# Mutations in an antibody Fv directed at a mycobacterial NfeD-like domain

Target, an NfeD-like C-terminal domain-containing protein from Mycobacteriales: MTDPVQGLTGTISTPIRGAGALGEVLVAIRGGTELYIARATEPIEVGATVLIVAVHPGRIVDVVPWIPLTSE

Starting Fv: VH: QVQLVESGPEMRKPGESLKISCKTSGYSFTYLAIAWVRQLPGKGLQWMGIIIFIIRLARYHPSVQGHVTMSTDSSLTTAYLQWSSLKASDTGIYYCARVVLREGDHHVLDSWGQGTLVTVSS VL: DIQLTQSPDSLAVSLGERATINCKSSQSVVHFLYNKDSLAWYQHKSGQPPKLLFFWASNRVSGVSDRFSGSGSGTDFTLTIDNLQAEDVALYYCQHDFNNEFNFGQGTKLEIK

In silico complex, binder last:
Amino acid sequence: MTDPVQGLTGTISTPIRGAGALGEVLVAIRGGTELYIARATEPIEVGATVLIVAVHPGRIVDVVPWIPLTSE
Amino acid sequence: QVQLVESGPEMRKPGESLKISCKTSGYSFTYLAIAWVRQLPGKGLQWMGIIIFIIRLARYHPSVQGHVTMSTDSSLTTAYLQWSSLKASDTGIYYCARVVLREGDHHVLDSWGQGTLVTVSS
Amino acid sequence: DIQLTQSPDSLAVSLGERATINCKSSQSVVHFLYNKDSLAWYQHKSGQPPKLLFFWASNRVSGVSDRFSGSGSGTDFTLTIDNLQAEDVALYYCQHDFNNEFNFGQGTKLEIK
Repeated sequence: MTDPVQGLTGTISTPIRGAGALGEVLVAIRGGTELYIARATEPIEVGATVLIVAVHPGRIVDVVPWIPLTSE
Repeated sequence: QVQLVESGPEMRKPGESLKISCKTSGYSFTYLAIAWVRQLPGKGLQWMGIIIFIIRLARYHPSVQGHVTMSTDSSLTTAYLQWSSLKASDTGIYYCARVVLREGDHHVLDSWGQGTLVTVSS
Repeated sequence: DIQLTQSPDSLAVSLGERATINCKSSQSVVHFLYNKDSLAWYQHKSGQPPKLLFFWASNRVSGVSDRFSGSGSGTDFTLTIDNLQAEDVALYYCQHDFNNEFNFGQGTKLEIK
């Protein structure tokens, strides 16, 4: 069963300082904005767009950088 | 340059199956996502859903949920849109488009395939 | 979900004049962090795929003529085409990406008068 936020993008609102550190991501969903605790394997700065690749209990998500494709 | 090349026009009868394709090329691959957008006769553009290649996850607009399947190939270069049982009301033009992020967090459809005409009639 | 309503459904404008196309959202599409409007405009000419014109409501995509401008905020948005040319005959759509949705307006048909 796929969690409803897996595969969505969100915006980092509290930076992830690196592996083992927690940040926060805001996800626009269900007609509003919801805050999730975010984990990543690398540092991610505030304002970065991320892809949610896994969801865990306690509103915790694993994220990866969503790299812009407009730099051509 | 990103290029999206769709499979050719299709003619089918109601109840038949169909799988159309959108081959992507010319990009630096990471977390590619492809949207499917259709235009039914006399109607405007309608977003159908997106397929995120790396995690093989499709998210559907409610109007097509359960009626179509979006998928990718093993090499993550081609997106597919598939019907197990076509209806006459599926007649229309089906576009694939690359979902990209512009200036912070605005997702837009910047590169489009040429469109696949699907005709479903008795 | 957030609905986009365009007006008019169609319009005819003389060559060289100004065309104005409106788009209204059922609720605000302002991005909660960037404080910019999550609205795009597309042009769809007969026999061609749609073409992105604007993002963030007013940011013109490279290669789009400066005769085109996007404006508005909150729930009310406008696409303006100055000095209308024959090649501008097309359907025009607004679109939002708010709430991880990608909904389009119903479209506006632009013709030469």

The site comprises strand residues such as Leu8, Thr9, Thr11, Leu26, Ala28, Thr49 and Leu51, with loops around Gln6, Gly31 and Trp66. Antibody residues are marked heavy or light and numbered sequentially along each chain; unmarked residues belong to the target. All structures and binding effects here are computed, and none is measured. The baseline is the best design so far, initially the starting Fv.

Variant 1. Heavy Ser28Asn and Ile54Met replace residues that graze Leu69 and Leu51, respectively. Relative to the baseline, the pair is likely beneficial for binding, and it is kept. Heavy Met54 packs against Val64 and Trp66, heavy Tyr31 gains Ile67, and heavy Asn28 makes no stable contact. The longer, flexible methionine plausibly reaches hydrophobic surface that isoleucine misses.

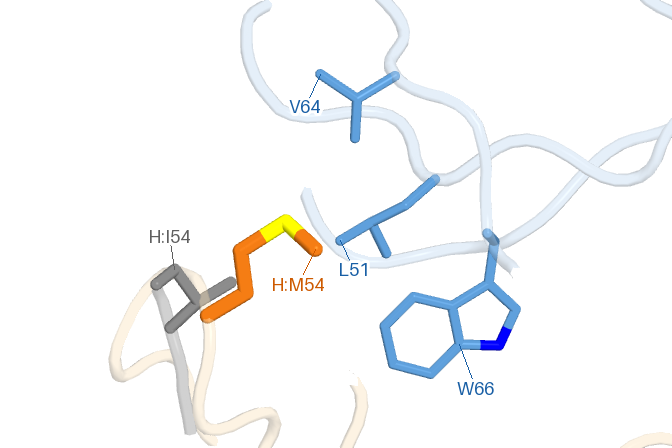
Heavy Ile54Met near Leu51, Val64 and Trp66, with the old side chain gray, the new one orange and target residues blue. Dashes in these pictures mark polar contacts in a single prediction; the text counts only contacts that most of the models share.

Variant 2. Consider heavy Tyr31Trp and Leu101Arg. The tyrosine lies against Trp66, Ile67 and Pro68, and the leucine against Thr49 and Pro68. The pair is predicted to hurt binding and is dropped. No reliable pose emerges, so contacts cannot explain the loss, although both mutations enlarge side chains beside the same loop.

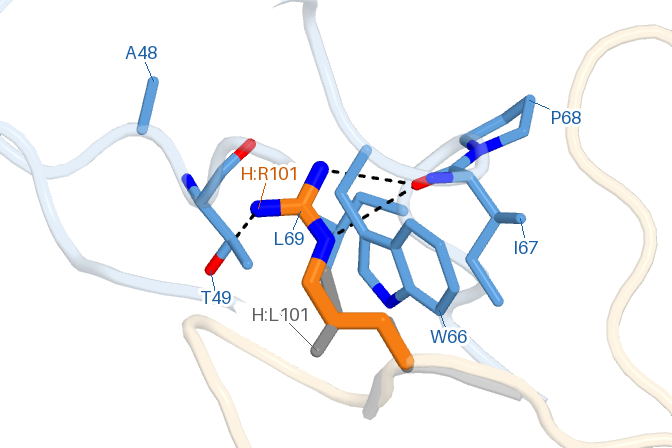
Heavy Leu101Arg near Thr49, Trp66 and Pro68.

Variant 3. The mutations are light Phe98Tyr and Asn100Phe. The phenylalanine rests on Ala28; the asparagine touches Leu8 and hydrogen-bonds to Thr9 and the Ala28 backbone. With both changes, engagement will likely be greatly enhanced, and this becomes the baseline. Light Tyr98 packs along Ala28, Ile29 and Gly31 and hydrogen-bonds to the backbone of Ile29, Gly31 and Gly32. Light Phe100 trades polar contacts for packing on Thr9 and Trp66. A hydroxyl suited to a glycine-rich turn and a ring beside tryptophan may both contribute.

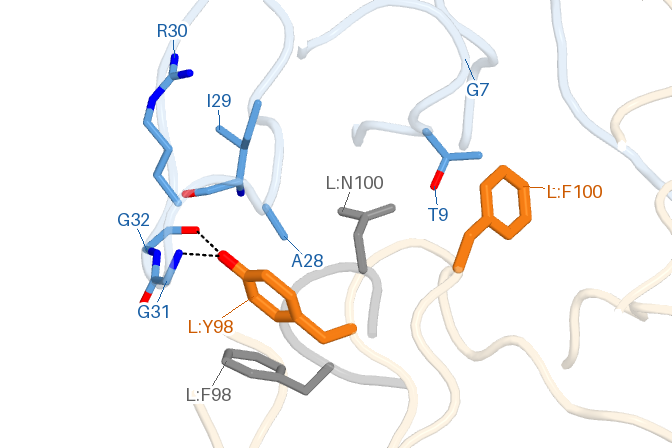
Light Phe98Tyr and Asn100Phe near Thr9 and Ala28 to Gly32, with the old binder laid onto the new pose.

Variant 4. Heavy Gly26Gln, Leu57Asn and Arg59Ser accompany light Tyr34His. The glycine has no stable contact, and the leucine touches Gln6. The arginine packs on Leu8 and hydrogen-bonds to the Pro4 and Gln6 backbone, while the tyrosine bonds to the Gly47 backbone. The expected effect on affinity is strongly detrimental, and the set is discarded. The pose is uncertain, leaving the cause open, but serine is probably too short to replace the arginine's bonds.

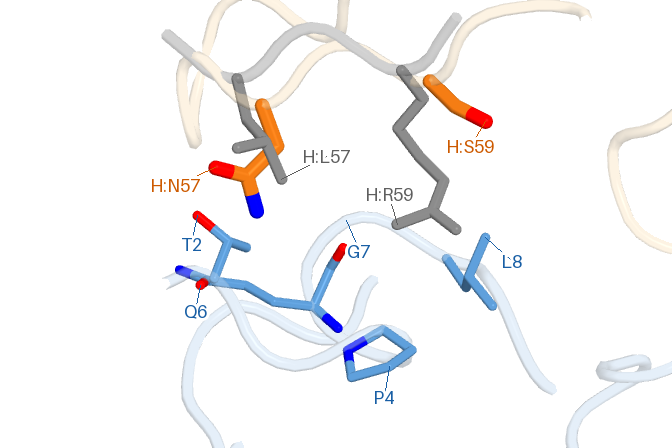
Heavy Arg59Ser and Leu57Asn near Pro4, Gln6 and Leu8, with the variant laid onto the earlier pose.

Variant 5. Light Tyr34His returns with light Asp37Asn and heavy Arg102Met. Of the old residues, only the tyrosine has a stable contact, its bond to Gly47. The predicted outcome is a gain of affinity, and all three are kept. Light His34 packs on Gly47, heavy Met102 brushes Pro68, and light Asn37 stays clear of the target. Heavy Leu101 gains a main-chain hydrogen bond with Leu69 and heavy Glu103 meets Pro68, while heavy Gly104 loses its bond to Thr49. A resettling of CDR-H3 may account for the gain.

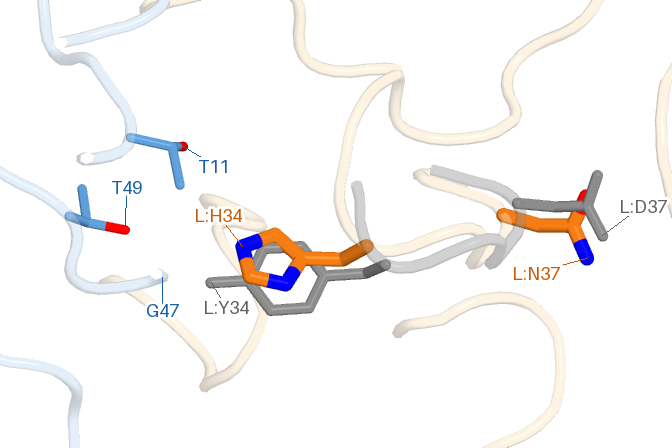
Light Tyr34His and Asp37Asn near Thr11, Gly47 and Thr49.

Variant 6. Heavy Ile55Glu alters a contact with Val53. Light Tyr98Asn and Phe100Val replace the rings on the Ile29 to Gly32 turn and on Thr9 and Trp66. The set is likely very detrimental to binding and is dropped. Light Asn98 only skims Ala28, light Val100 touches Leu8, and the pose shifts, with heavy Met54 losing its packing. Smaller residues apparently cannot substitute for the rings, and heavy Glu55 also puts charge against hydrophobic Val53.

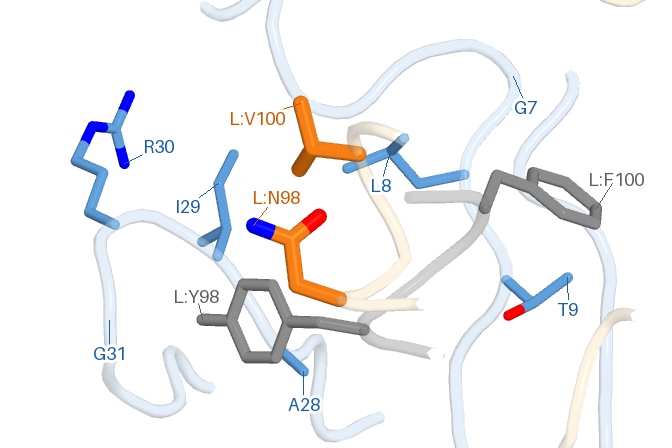
Light Tyr98Asn and Phe100Val near Leu8, Thr9 and Ala28 to Gly31.

Variant 7. Next come heavy Thr30Pro and Leu101Arg. The threonine grazes Trp66; the leucine packs on Thr49, Trp66 and Pro68 and shares a main-chain bond with Leu69. The pair is predicted to hurt binding, so the baseline stands. Heavy Arg101 keeps the packing and bonds to the Trp66 backbone, but loses the Leu69 bond. Heavy Pro30 makes no stable contact, and heavy Met54 leaves Leu51 and Trp66. These losses may outweigh the new bonding.

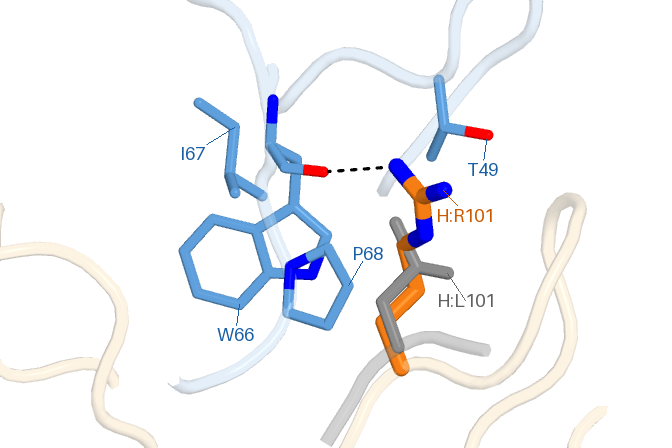
Heavy Leu101Arg near Thr49 and Trp66 to Pro68.

Variant 8. Heavy Leu57Ile changes a residue on Gln6, and light Phe32Ile one on Leu26 and Thr33. Engagement will likely be severely impaired, and neither is kept. Heavy Ile57 still meets Gln6, whereas light Ile32 scarcely reaches Leu26, and heavy Asp105 loses its bond to Thr49. A compact, branched side chain probably covers this strand surface less well than a ring.

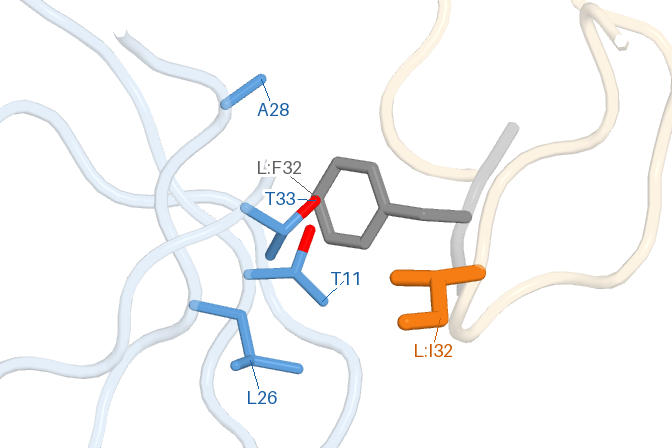
Light Phe32Ile near Thr11, Leu26, Ala28 and Thr33.

Variant 9. Heavy Arg59Ile joins light Phe32Leu, Leu33Ile and Phe100Ile. The old residues contact, in order, Pro4, Gln6 and Leu8; Leu26 and Thr33; Thr11; and Thr9 and Trp66. The computed effect on affinity is strongly detrimental, and the baseline is unchanged. Heavy Ile59 meets Gly7 without hydrogen bonding, light Leu32 only brushes Thr33, and light Ile100 moves to Leu8. Light Ile33 adds Leu26, but hydrophobicity alone seems a poor replacement for aromatic shape and backbone bonds.

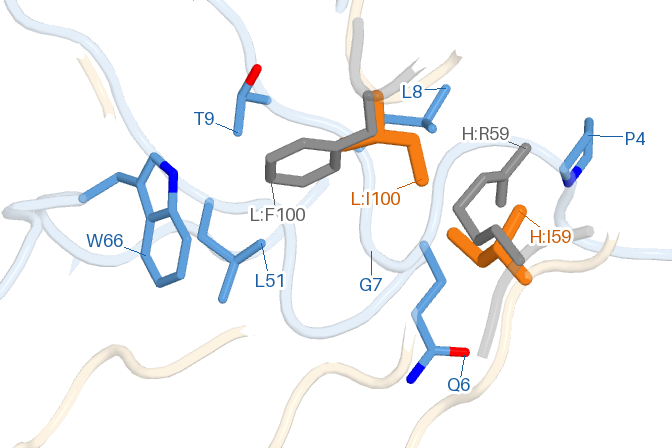
Heavy Arg59Ile and light Phe100Ile near Pro4, Gln6, Leu8, Thr9 and Trp66.

Variant 10. Heavy Ile52Phe replaces a residue on Gly7 and Leu51, and heavy Leu101Phe one on Thr49, Trp66, Pro68 and Leu69. The prediction is a large loss of affinity, and both are discarded. The rings keep the old packing, and heavy Phe52 adds Trp66. However, the Leu69 main-chain bond disappears, as does the bond from heavy Asp105 to Thr11. Added bulk around Trp66 may displace neighbouring contacts.

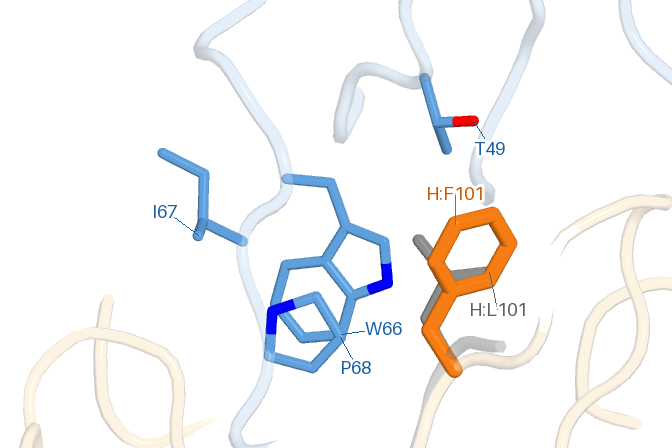
Heavy Leu101Phe near Thr49 and Trp66 to Pro68.

Variant 11. Heavy Ala33Asn, Met54Ile and Leu101Arg change residues that all touch Trp66, while light Tyr98Phe removes the hydroxyl at the Ile29 to Gly32 turn. The set is likely very detrimental to binding and is dropped. Heavy Asn33 stays on Trp66, and heavy Arg101 bonds to Thr49 and the Trp66 backbone but not Leu69. Heavy Ile54 only grazes Leu51, and light Phe98 retains just Ala28. These two reversions undo earlier contacts and plausibly explain much of the loss.

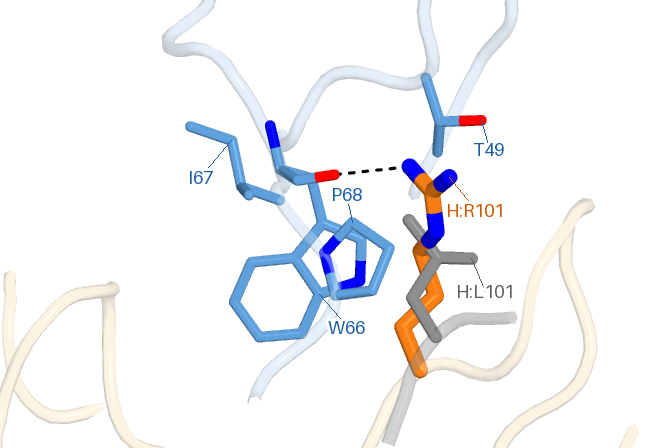
Heavy Leu101Arg near Thr49, Trp66, Ile67 and Pro68.

Variant 12. Here heavy Leu101Arg comes with heavy Ala33Val, heavy Leu109Phe and light Asp97Glu. Heavy Ala33 and Leu101 touch Trp66, the latter also Thr49, Pro68 and Leu69; the other two have no stable contact. The set is predicted to help binding and becomes the baseline. Heavy Val33 packs on Trp66, while heavy Phe109 and light Glu97 remain off the target. Heavy Arg101 keeps the packing, bonds to Thr49 and the Trp66 backbone, and this time preserves the Leu69 bond. Its value apparently depends on the accompanying mutations.

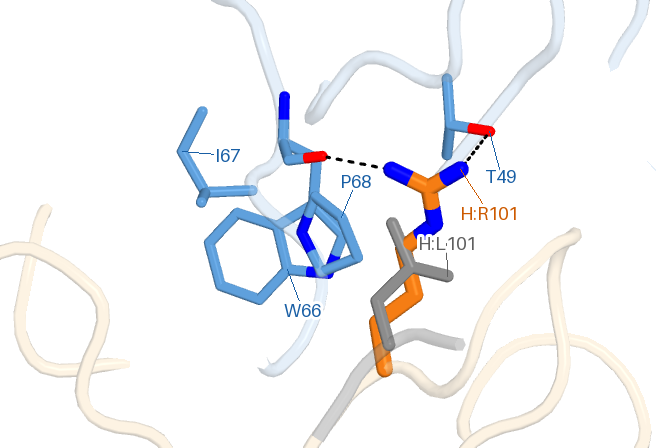
Heavy Leu101Arg beside Thr49 and Trp66 to Pro68.

Variant 13. Heavy Tyr31Ile, Leu57Ile and Arg59Gly accompany light Asn99Ser. The heavy residues contact, in order, Trp66 and Ile67; Thr2 and Gln6; and Pro4, Gln6 and Leu8. Light Asn99 now touches Leu8 and hydrogen-bonds to Thr9 and Ala28, much as light Asn100 once did. Engagement will likely be severely impaired, and nothing is kept. No dependable pose is obtained, though removing the arginine and shortening the asparagine could strip away backbone bonds from both chains.

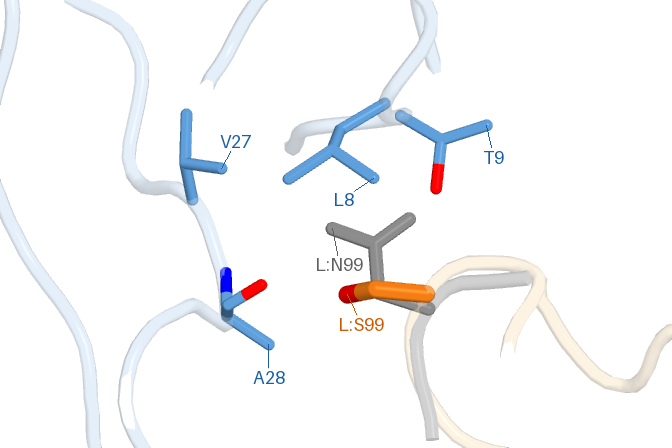
Light Asn99Ser near Leu8, Thr9, Val27 and Ala28, with the variant laid onto the earlier pose.

Variant 14. Heavy Leu57Tyr, heavy Asp110Thr and light Tyr98Arg replace residues that touch Thr2 and Gln6, graze Leu69, and bond to the Ile29 to Gly32 turn, respectively. The expected effect on affinity is detrimental, and the baseline stands. Heavy Tyr57 keeps only Gln6, and heavy Thr110 has no stable contact. Light Arg98 touches Gly31 and bonds to the Gly32 backbone but loses Ala28 and Ile29. A flexible donor seems to reproduce only part of the tyrosine's fit.

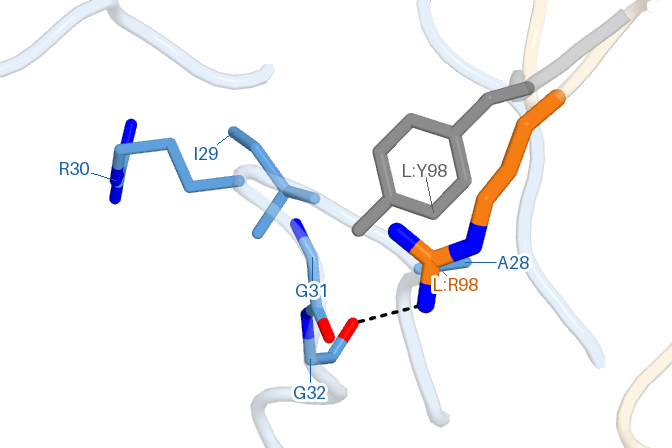
Light Tyr98Arg near Ala28 to Gly32.

Variant 15. Heavy Tyr31Phe and Leu57Val join light Phe32Trp and Tyr98Trp. The old residues contact, in order, Trp66 and Ile67; Thr2 and Gln6; Leu26, Ala28 and Thr33; and Ala28 with the adjoining turn. The predicted outcome is a loss of affinity, and the set is dropped. Heavy Phe31 loses Trp66, heavy Val57 loses Thr2, and light Trp32 loses Ala28. Light Trp98 touches only Ala28, without backbone bonds, suggesting that aromaticity alone is insufficient there.

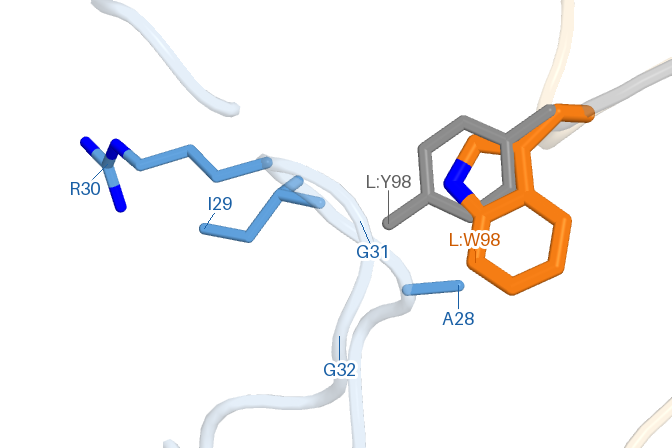
Light Tyr98Trp near Ala28 to Gly32.

The best design overall is variant 12, which also carries the mutations of variants 1, 3 and 5. It is predicted to bind far better than the starting Fv, with a confidently modelled interface.

Final Fv: VH: QVQLVESGPEMRKPGESLKISCKTSGYNFTYLVIAWVRQLPGKGLQWMGIIIFMIRLARYHPSVQGHVTMSTDSSLTTAYLQWSSLKASDTGIYYCARVVRMEGDHHVFDSWGQGTLVTVSS VL: DIQLTQSPDSLAVSLGERATINCKSSQSVVHFLHNKNSLAWYQHKSGQPPKLLFFWASNRVSGVSDRFSGSGSGTDFTLTIDNLQAEDVALYYCQHEYNFEFNFGQGTKLEIK

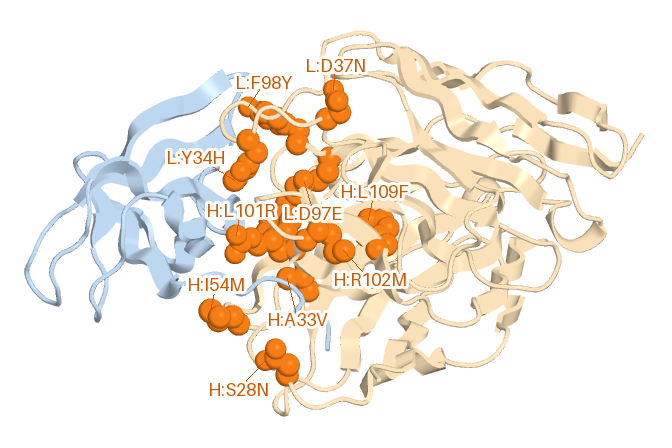
The final complex, with the target pale blue, the binder pale orange and side chains that differ from the start shown as orange spheres.

The predictions favor a binder that combines fitted aromatic rings with hydrogen bonds to the target's backbone, although no variant tests a mutation alone. On the light chain, they favor tyrosine at 98 for the Ile29 to Gly32 turn, asparagine at 99 for Thr9 and Ala28, phenylalanine at 100 for Thr9 and Trp66, and phenylalanine at 32 for Leu26 and Thr33.

On the heavy chain, they favor arginine at 59 for the Pro4 and Gln6 backbone, with leucine nearby at 57. Around Val64 and Trp66, they favor tyrosine at 31, a small hydrophobic residue at 33 and methionine at 54. Arginine suits heavy 101 conditionally, in the setting that preserves the main-chain bond with Leu69.

The predictions disfavor replacing the light-chain rings with aliphatic residues, removing the light Tyr98 hydroxyl, giving up heavy Arg59, and placing phenylalanines at heavy 52 and 101 together beside Trp66.